The target was acylphosphatase from Acidobacteriota: MRVAQRLTISGRVQGVGFRYFALEAAAREGVTGWVRNLVDGRVEAHVEGEMEAVTRLERALRQGPRGARVDHVEVDGQEPTGRFVDFTIR

The starting binder was a nanobody, numbered here sequentially along its chain: QLQLVESGGGLVQAGGSLRLSCTASGSSFGMGWFRQGPGKEREFVAVILWSSGVTYYVDSVKGRFTISRDNAKNTLYLQMNSLKSEDTAVYYCAAFVFRDQEVYTYWGKGTRVTVSS

The two are predicted to dock like this:
């Protein structure tokens, strides 16, 4: 079953390799979408894929890379668009 | 081993409502409802993910069905409103569990819902 989610990640999550961590994790799970830094210091991601792959990616992002401190992850369900063929940094 | 006990099925007239319940004996990362109508393959109805609370529905039930969970009772609900004859099916509770590097799905025995015109 394919699902989509919008994640907003708070903490010490910029300048710690978080977006590259997300790219590698998404590629490993076959998840498409994007990740970006927000001007307020948070990280935002849009993810589409199989339910179990998106769930594994969510768990990885809650952990984050070495050097990150993830304080909160807000997750909003989205309709899968089918518009993404890969996972990119924006 | 995870056990799932469903209840709440029955006979209801079109336009009516039913509430299905499913009590789980253990933990999972998500739970949901599937259904199998006469002569049809089992189809996805709704799912709720445990940690995020995010829900997903098949298009045919959006706006009519609501999935929810009582964390304290480890119980999953499906509120079914504005029922139609095409909603007639055996409804199965499902729980999704990570086992090692795989996903395993536990199934209930099902509860029968019949919508009469």

Every structure and every effect on binding that follows was computed, not measured.

## Design 1: F98L

With the starting nanobody as the template, the first change was F98L. The binder's F98 lay against T55 and R56, on a helix of the target. Predicted binding was weaker with leucine. The model could not place this design reliably, so its contacts were unknown. Leucine is also hydrophobic, which suggested that the broad, flat ring was what suited this stretch of helix.

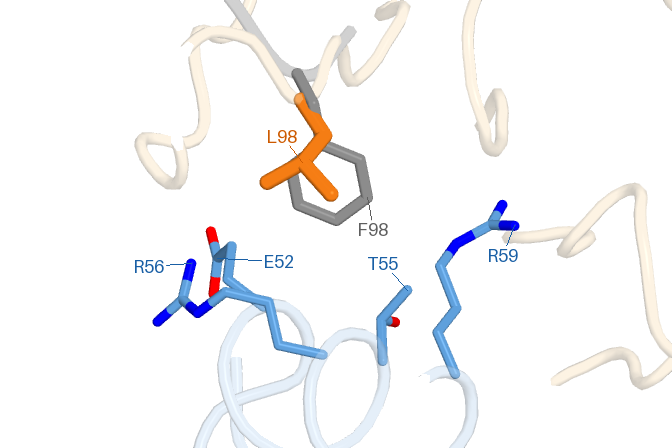
The binder change F98L beside target E52, T55, R56 and R59, with the old side chain in gray, the new one in orange and the target's residues in blue. Here and below, any dashes link polar atoms that lie close in one sampled model; the text follows the consensus of the predictions, so the two can differ.

## Design 2: V54T

The binder's V54 rested on V75, in a strand of the target, and V54T exchanged one of its methyl groups for a hydroxyl. The design ranked lower than the template, and no dependable structure of the complex emerged. Since threonine and valine have nearly the same shape, the likely cost was a polar group facing a nonpolar partner.

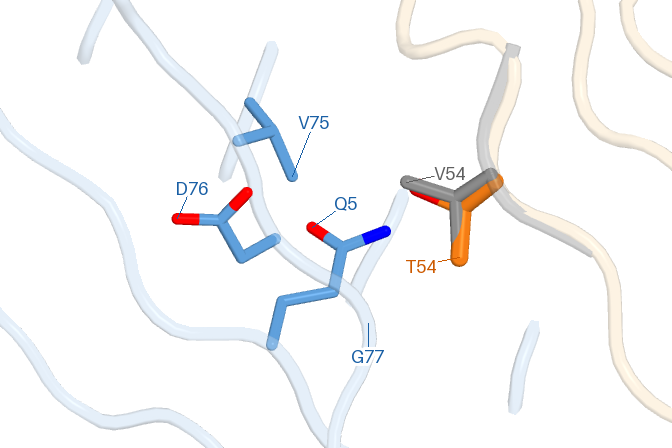
V54T on the binder, with target Q5, V75, D76 and G77.

## Design 3: S52K

Target V75 also touched the binder's S52, where S52K introduced a long, positively charged side chain. This design was predicted to bind worse, and serine stayed. Its position on the target was uncertain, but lysine may have been too large for the space that serine occupied.

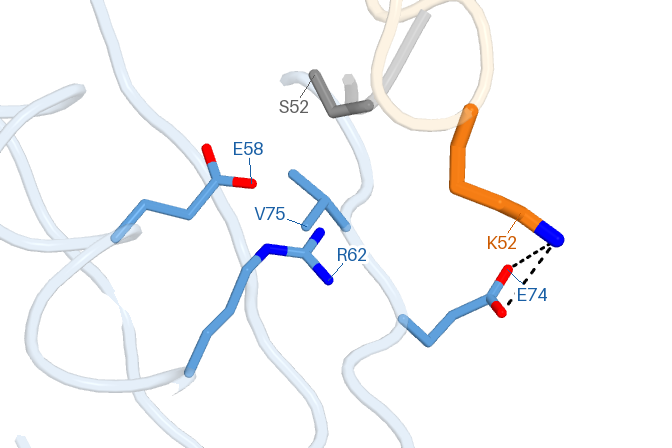
The binder's S52K among target E58, R62, E74 and V75.

## Design 4: E102I

E102I replaced a binder glutamate that only grazed target R56. Predicted binding was about the same, and the change was not kept. Isoleucine grazed R56 just as lightly. Opposite charges near each other can look important, but this pair apparently contributed little.

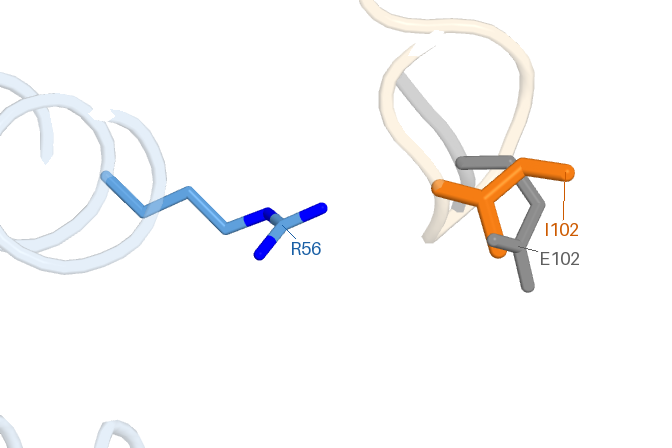
E102I on the binder, next to target R56.

## Design 5: Y56F

The binder's Y56 sat on a target strand, touching V3 and hydrogen bonding to Q5 and the backbone of A4. Y56F removed only its hydroxyl. The change was predicted to impair binding, and it left no trustworthy pose to inspect. A phenylalanine side chain cannot make those hydrogen bonds, so their loss was the simplest explanation.

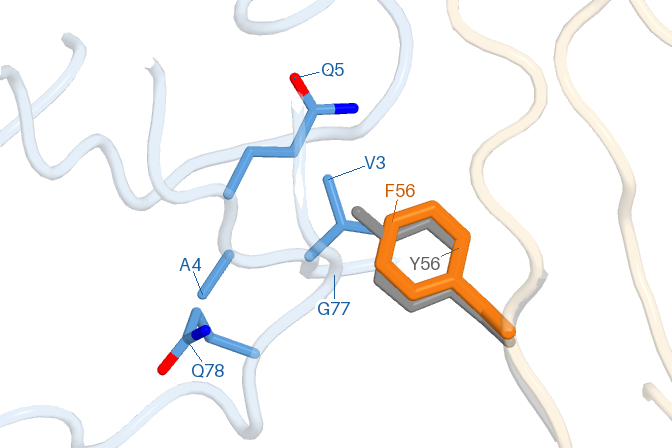
The binder's Y56F with target V3, A4, Q5, G77 and Q78.

## Design 6: S51L

S51L put a larger, nonpolar side chain on the binder where serine had scarcely reached target E58. Predicted binding was stronger, and this design became the template.

Leucine lay against E58, R59 and R62 on the target helix, while elsewhere the binder's V47 lost its contact with target M51. Glutamate and arginine carry their charges at the ends of hydrocarbon stems, and leucine probably gained by covering those stems.

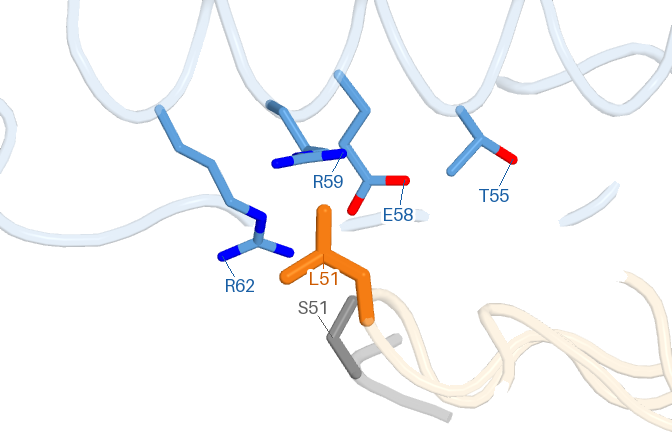
S51L on the binder, alongside target T55, E58, R59 and R62.

## Design 7: S52Y

On the template carrying L51, S52Y placed an aromatic ring at the neighboring binder position, where serine met target V75. The design ranked far lower and could not be placed with confidence. Lysine and tyrosine differ in chemistry but both greatly exceed serine in size, so a shortage of room seemed the common cause.

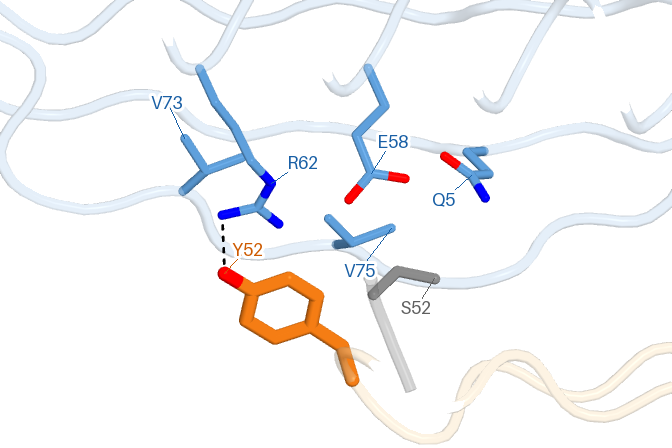
The binder's S52Y with target Q5, E58, R62, V73 and V75.

## Design 8: Q101G

The binder's Q101 made a backbone hydrogen bond to target R56, and Q101G removed its side chain. The design ranked about level with the template, which kept its glutamine. Glycine only brushed R56, and the hydrogen bond was gone. That bond presumably added little, or something else offset its loss.

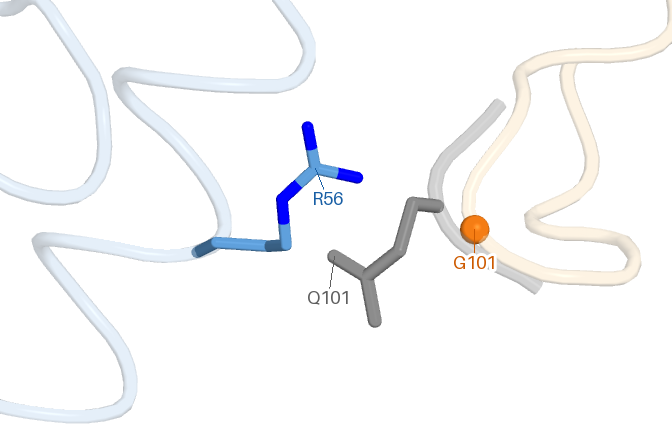
Q101G on the binder, near target R56.

## Design 9: V103N

V103N put a polar amide in place of the binder valine that leaned on E52 of the target helix. Predicted binding was much weaker, with no reliable arrangement of the two proteins. Although asparagine might seem a natural neighbor for glutamate, valine had probably been covering the nonpolar part of E52, a job that an amide does poorly.

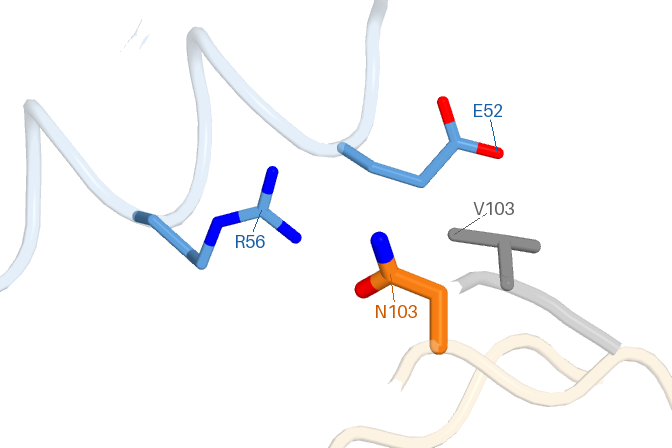
The binder's V103N beside target E52 and R56.

## Design 10: F29V

In the template, the binder's F29 spread across M51, E52 and T55 of the target helix. F29V shortened it to a small, branched side chain. This design was predicted to bind far worse. Its contacts could not be established, but valine most likely lacked the reach to cover the same surface.

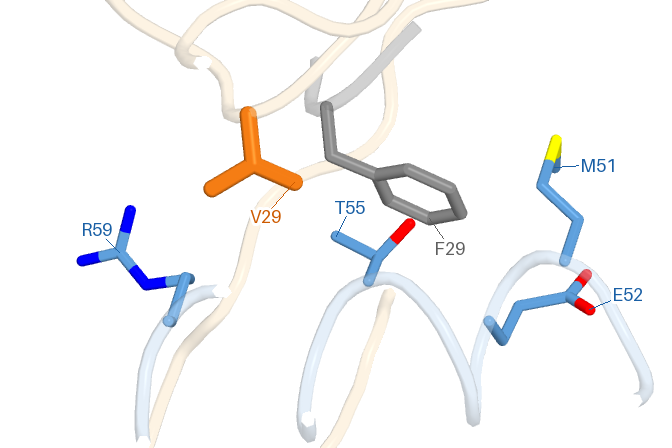
F29V on the binder, with target M51, E52, T55 and R59.

## Design 11: Y56M

Y56M replaced the binder tyrosine that, in this template, touched target M1, V3 and G77 and hydrogen bonded to the backbone of A4. The change was predicted to impair binding severely, and the model settled on no convincing pose. Methionine offers neither the hydroxyl nor the rigid ring. Together with Y56F, this suggested that the site favored a ring for packing that also held a hydroxyl toward the target's backbone.

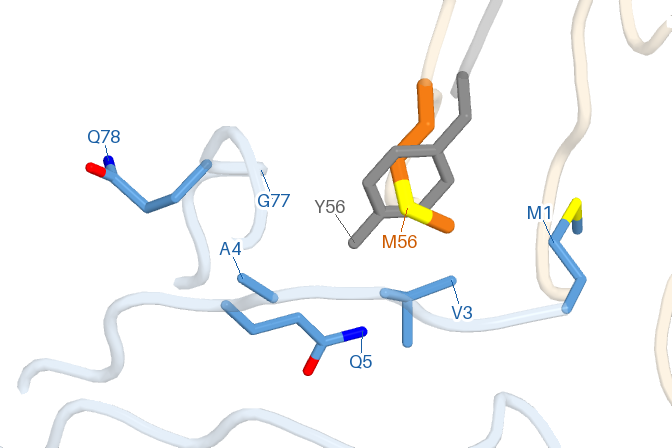
The binder's Y56M among target M1, V3, A4, Q5, G77 and Q78.

## Design 12: D100G

The binder's D100 made only glancing contact with target R56, and D100G removed both its side chain and its negative charge. The design ranked higher and became the template, now carrying S51L/D100G.

Glycine had the same marginal contact with R56, so the contacts did not explain the gain. Glycine permits backbone angles that other residues resist, and it may have let this binder loop settle more comfortably.

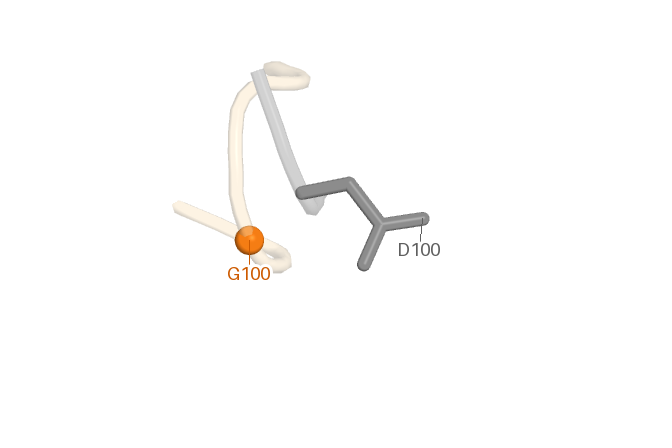
D100G on the binder, with no target residue near enough to be drawn.

## Design 13: V54I

V54I added a single carbon to the binder valine, which in this template touched target V75 and G77. Predicted binding was far weaker. Isoleucine kept both contacts and reached target D76 as well, so touching more of the target was no guarantee of a better fit. The extra bulk may have crowded the strand. Alongside V54T, the result pointed to a site sensitive to both size and polarity.

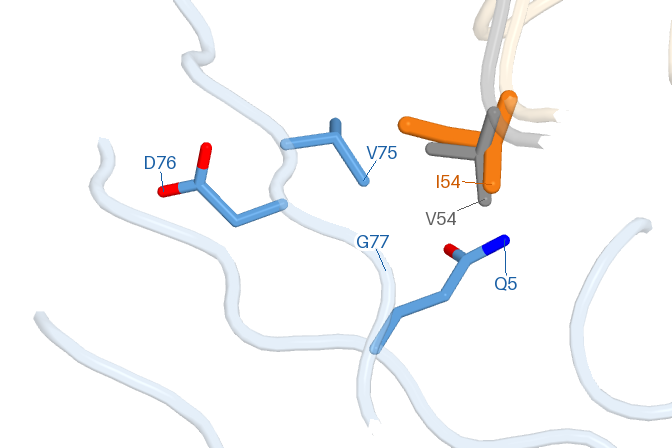
The binder's V54I beside target Q5, V75, D76 and G77.

## Design 14: F96I

The binder's F96 pressed against M51 of the target helix, and F96I traded its ring for a branched aliphatic side chain. This design ranked far below the template, and its placement was too uncertain to interpret. Methionine often packs well against aromatic faces, and isoleucine probably could not reproduce that fit.

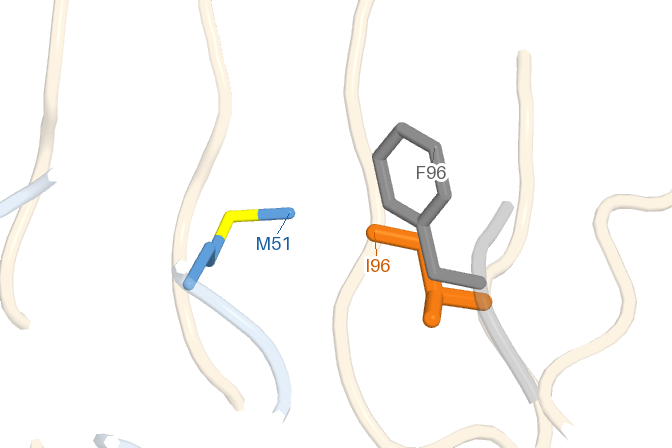
F96I on the binder, next to target M51.

## Design 15: W50L

W50L made a bulky binder side chain smaller, at a position with no consistent contact with the target. The change was predicted to improve binding, and it joined S51L/D100G in the template.

Leucine had no consistent target contact either, leaving the gain without a direct explanation. One possibility was that it helped position its binder neighbors L49, L51 and S52, which did meet the target.

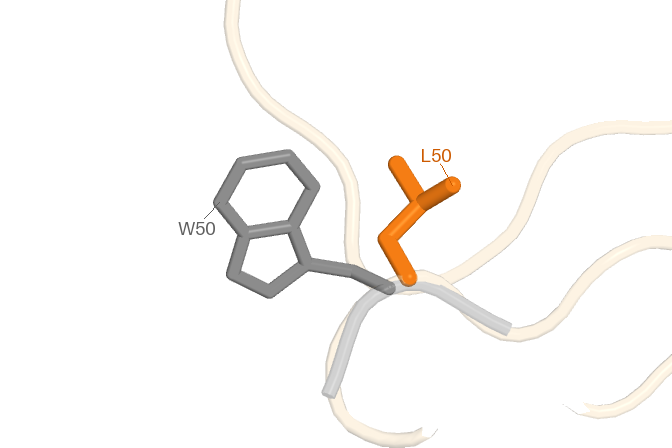
The binder's W50L, with no target residue close enough to appear.

## Design 16: F96H

F96H gave the binder a smaller, polar ring where phenylalanine met target M51. The design was predicted to bind much worse. Histidine still touched M51, and the binder's V47 regained its contact with that same methionine. Since isoleucine had offered hydrophobicity without a ring, and histidine a ring with little hydrophobicity, the position appeared to need both.

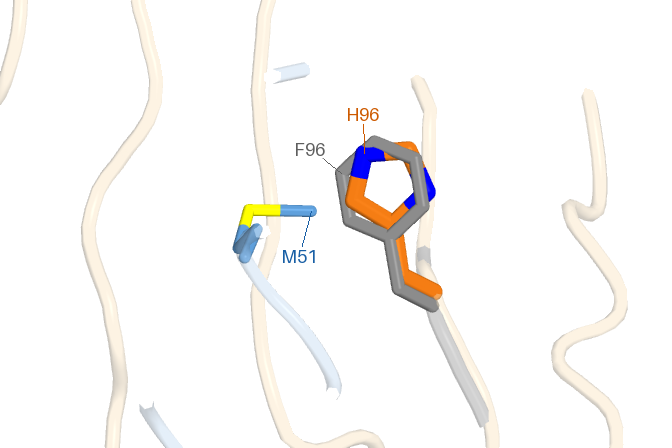
F96H on the binder, beside target M51.

## Design 17: L51Y

The binder's L51 spanned target E58, R59 and R62, and L51Y replaced it with a longer, aromatic side chain. Predicted binding was weaker, so leucine stayed. Tyrosine retained only the contact with R62. Serine had apparently been too short for this patch of helix, whereas tyrosine seemed too long or too rigid to nestle into it.

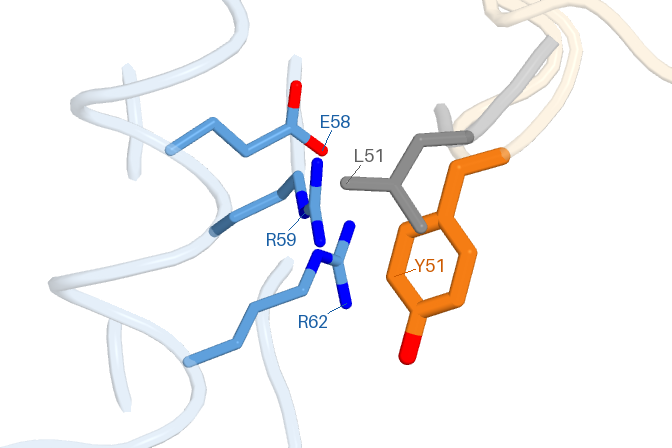
The binder's L51Y with target E58, R59 and R62.

## Design 18: V54Y

V54Y introduced a large ring where the binder's valine sat on target V75. The design ranked far lower than the template. Tyrosine lay on target D76 and G77 and no longer on V75, while the binder's Y56 lost its own contact with G77. The ring probably could not fit in valine's place and intruded on its neighbor, consistent with the size limit suggested by isoleucine.

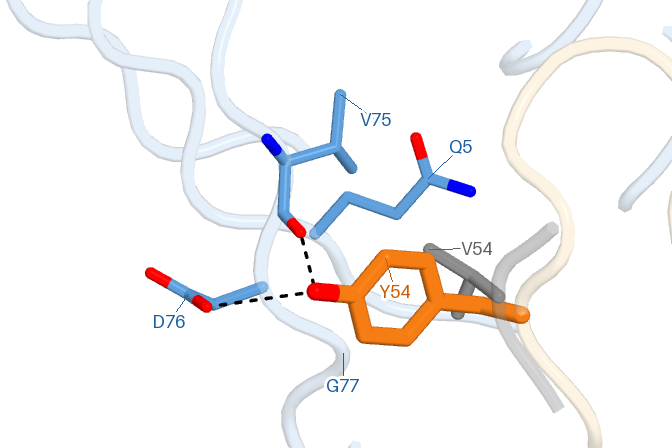
V54Y on the binder, among target Q5, V75, D76 and G77.

## What the predictions favored

The best design overall carried W50L/S51L/D100G: QLQLVESGGGLVQAGGSLRLSCTASGSSFGMGWFRQGPGKEREFVAVILLLSGVTYYVDSVKGRFTISRDNAKNTLYLQMNSLKSEDTAVYYCAAFVFRGQEVYTYWGKGTRVTVSS

It ranked far higher than the starting nanobody, and its interface was predicted with moderate confidence. Among its changes, only S51L put a side chain firmly against the target.

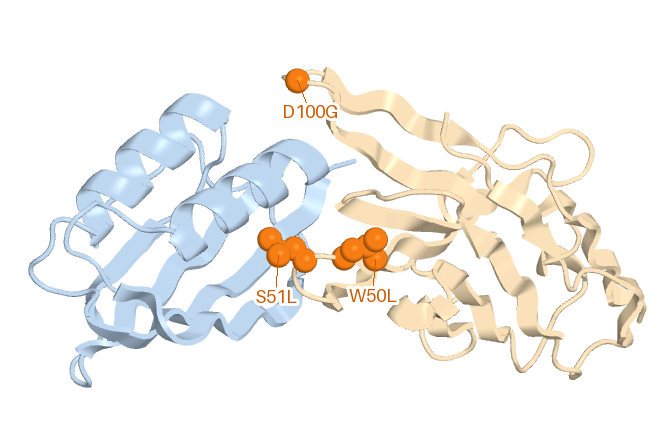
The whole final complex, with the target in pale blue, the binder in pale orange and the side chains that differ from the start as orange spheres.

So what did this target want from a binder? Along its helix, the predictions favored well-fitted hydrophobic side chains, even where the target's residues were charged. Phenylalanine was preferred at binder position 29 over target M51, E52 and T55, at 96 against M51, and at 98 across E52, T55, R56 and R59. Valine suited binder position 103 against target E52, and leucine suited 51 against target E58, R59 and R62.

On the target's strands, the predictions favored tyrosine at binder position 56, with its ring on target V3 and G77 and its hydroxyl available to the backbone of A4. Beside target V75 they favored compact binder residues: serine at 52 and the nonpolar valine at 54. The modelled interface also included binder F44 and V47 on target M1, binder L49 on target M51, and a salt bridge from binder K62 to target E79, with the binder's like-charged D59 nearby. Those binder positions were never varied, so their preferences remained unknown.

Where the binder had little or no contact, leucine at 50 and glycine at 100 were favored, possibly for indirect reasons, while the changes at 101 and 102 made little difference. The predictions argued against shrinking the contacting aromatic residues, removing the hydroxyl of Y56, adding polarity at binder positions 54, 96 or 103, and adding bulk at 52, at 54 or beyond leucine at 51.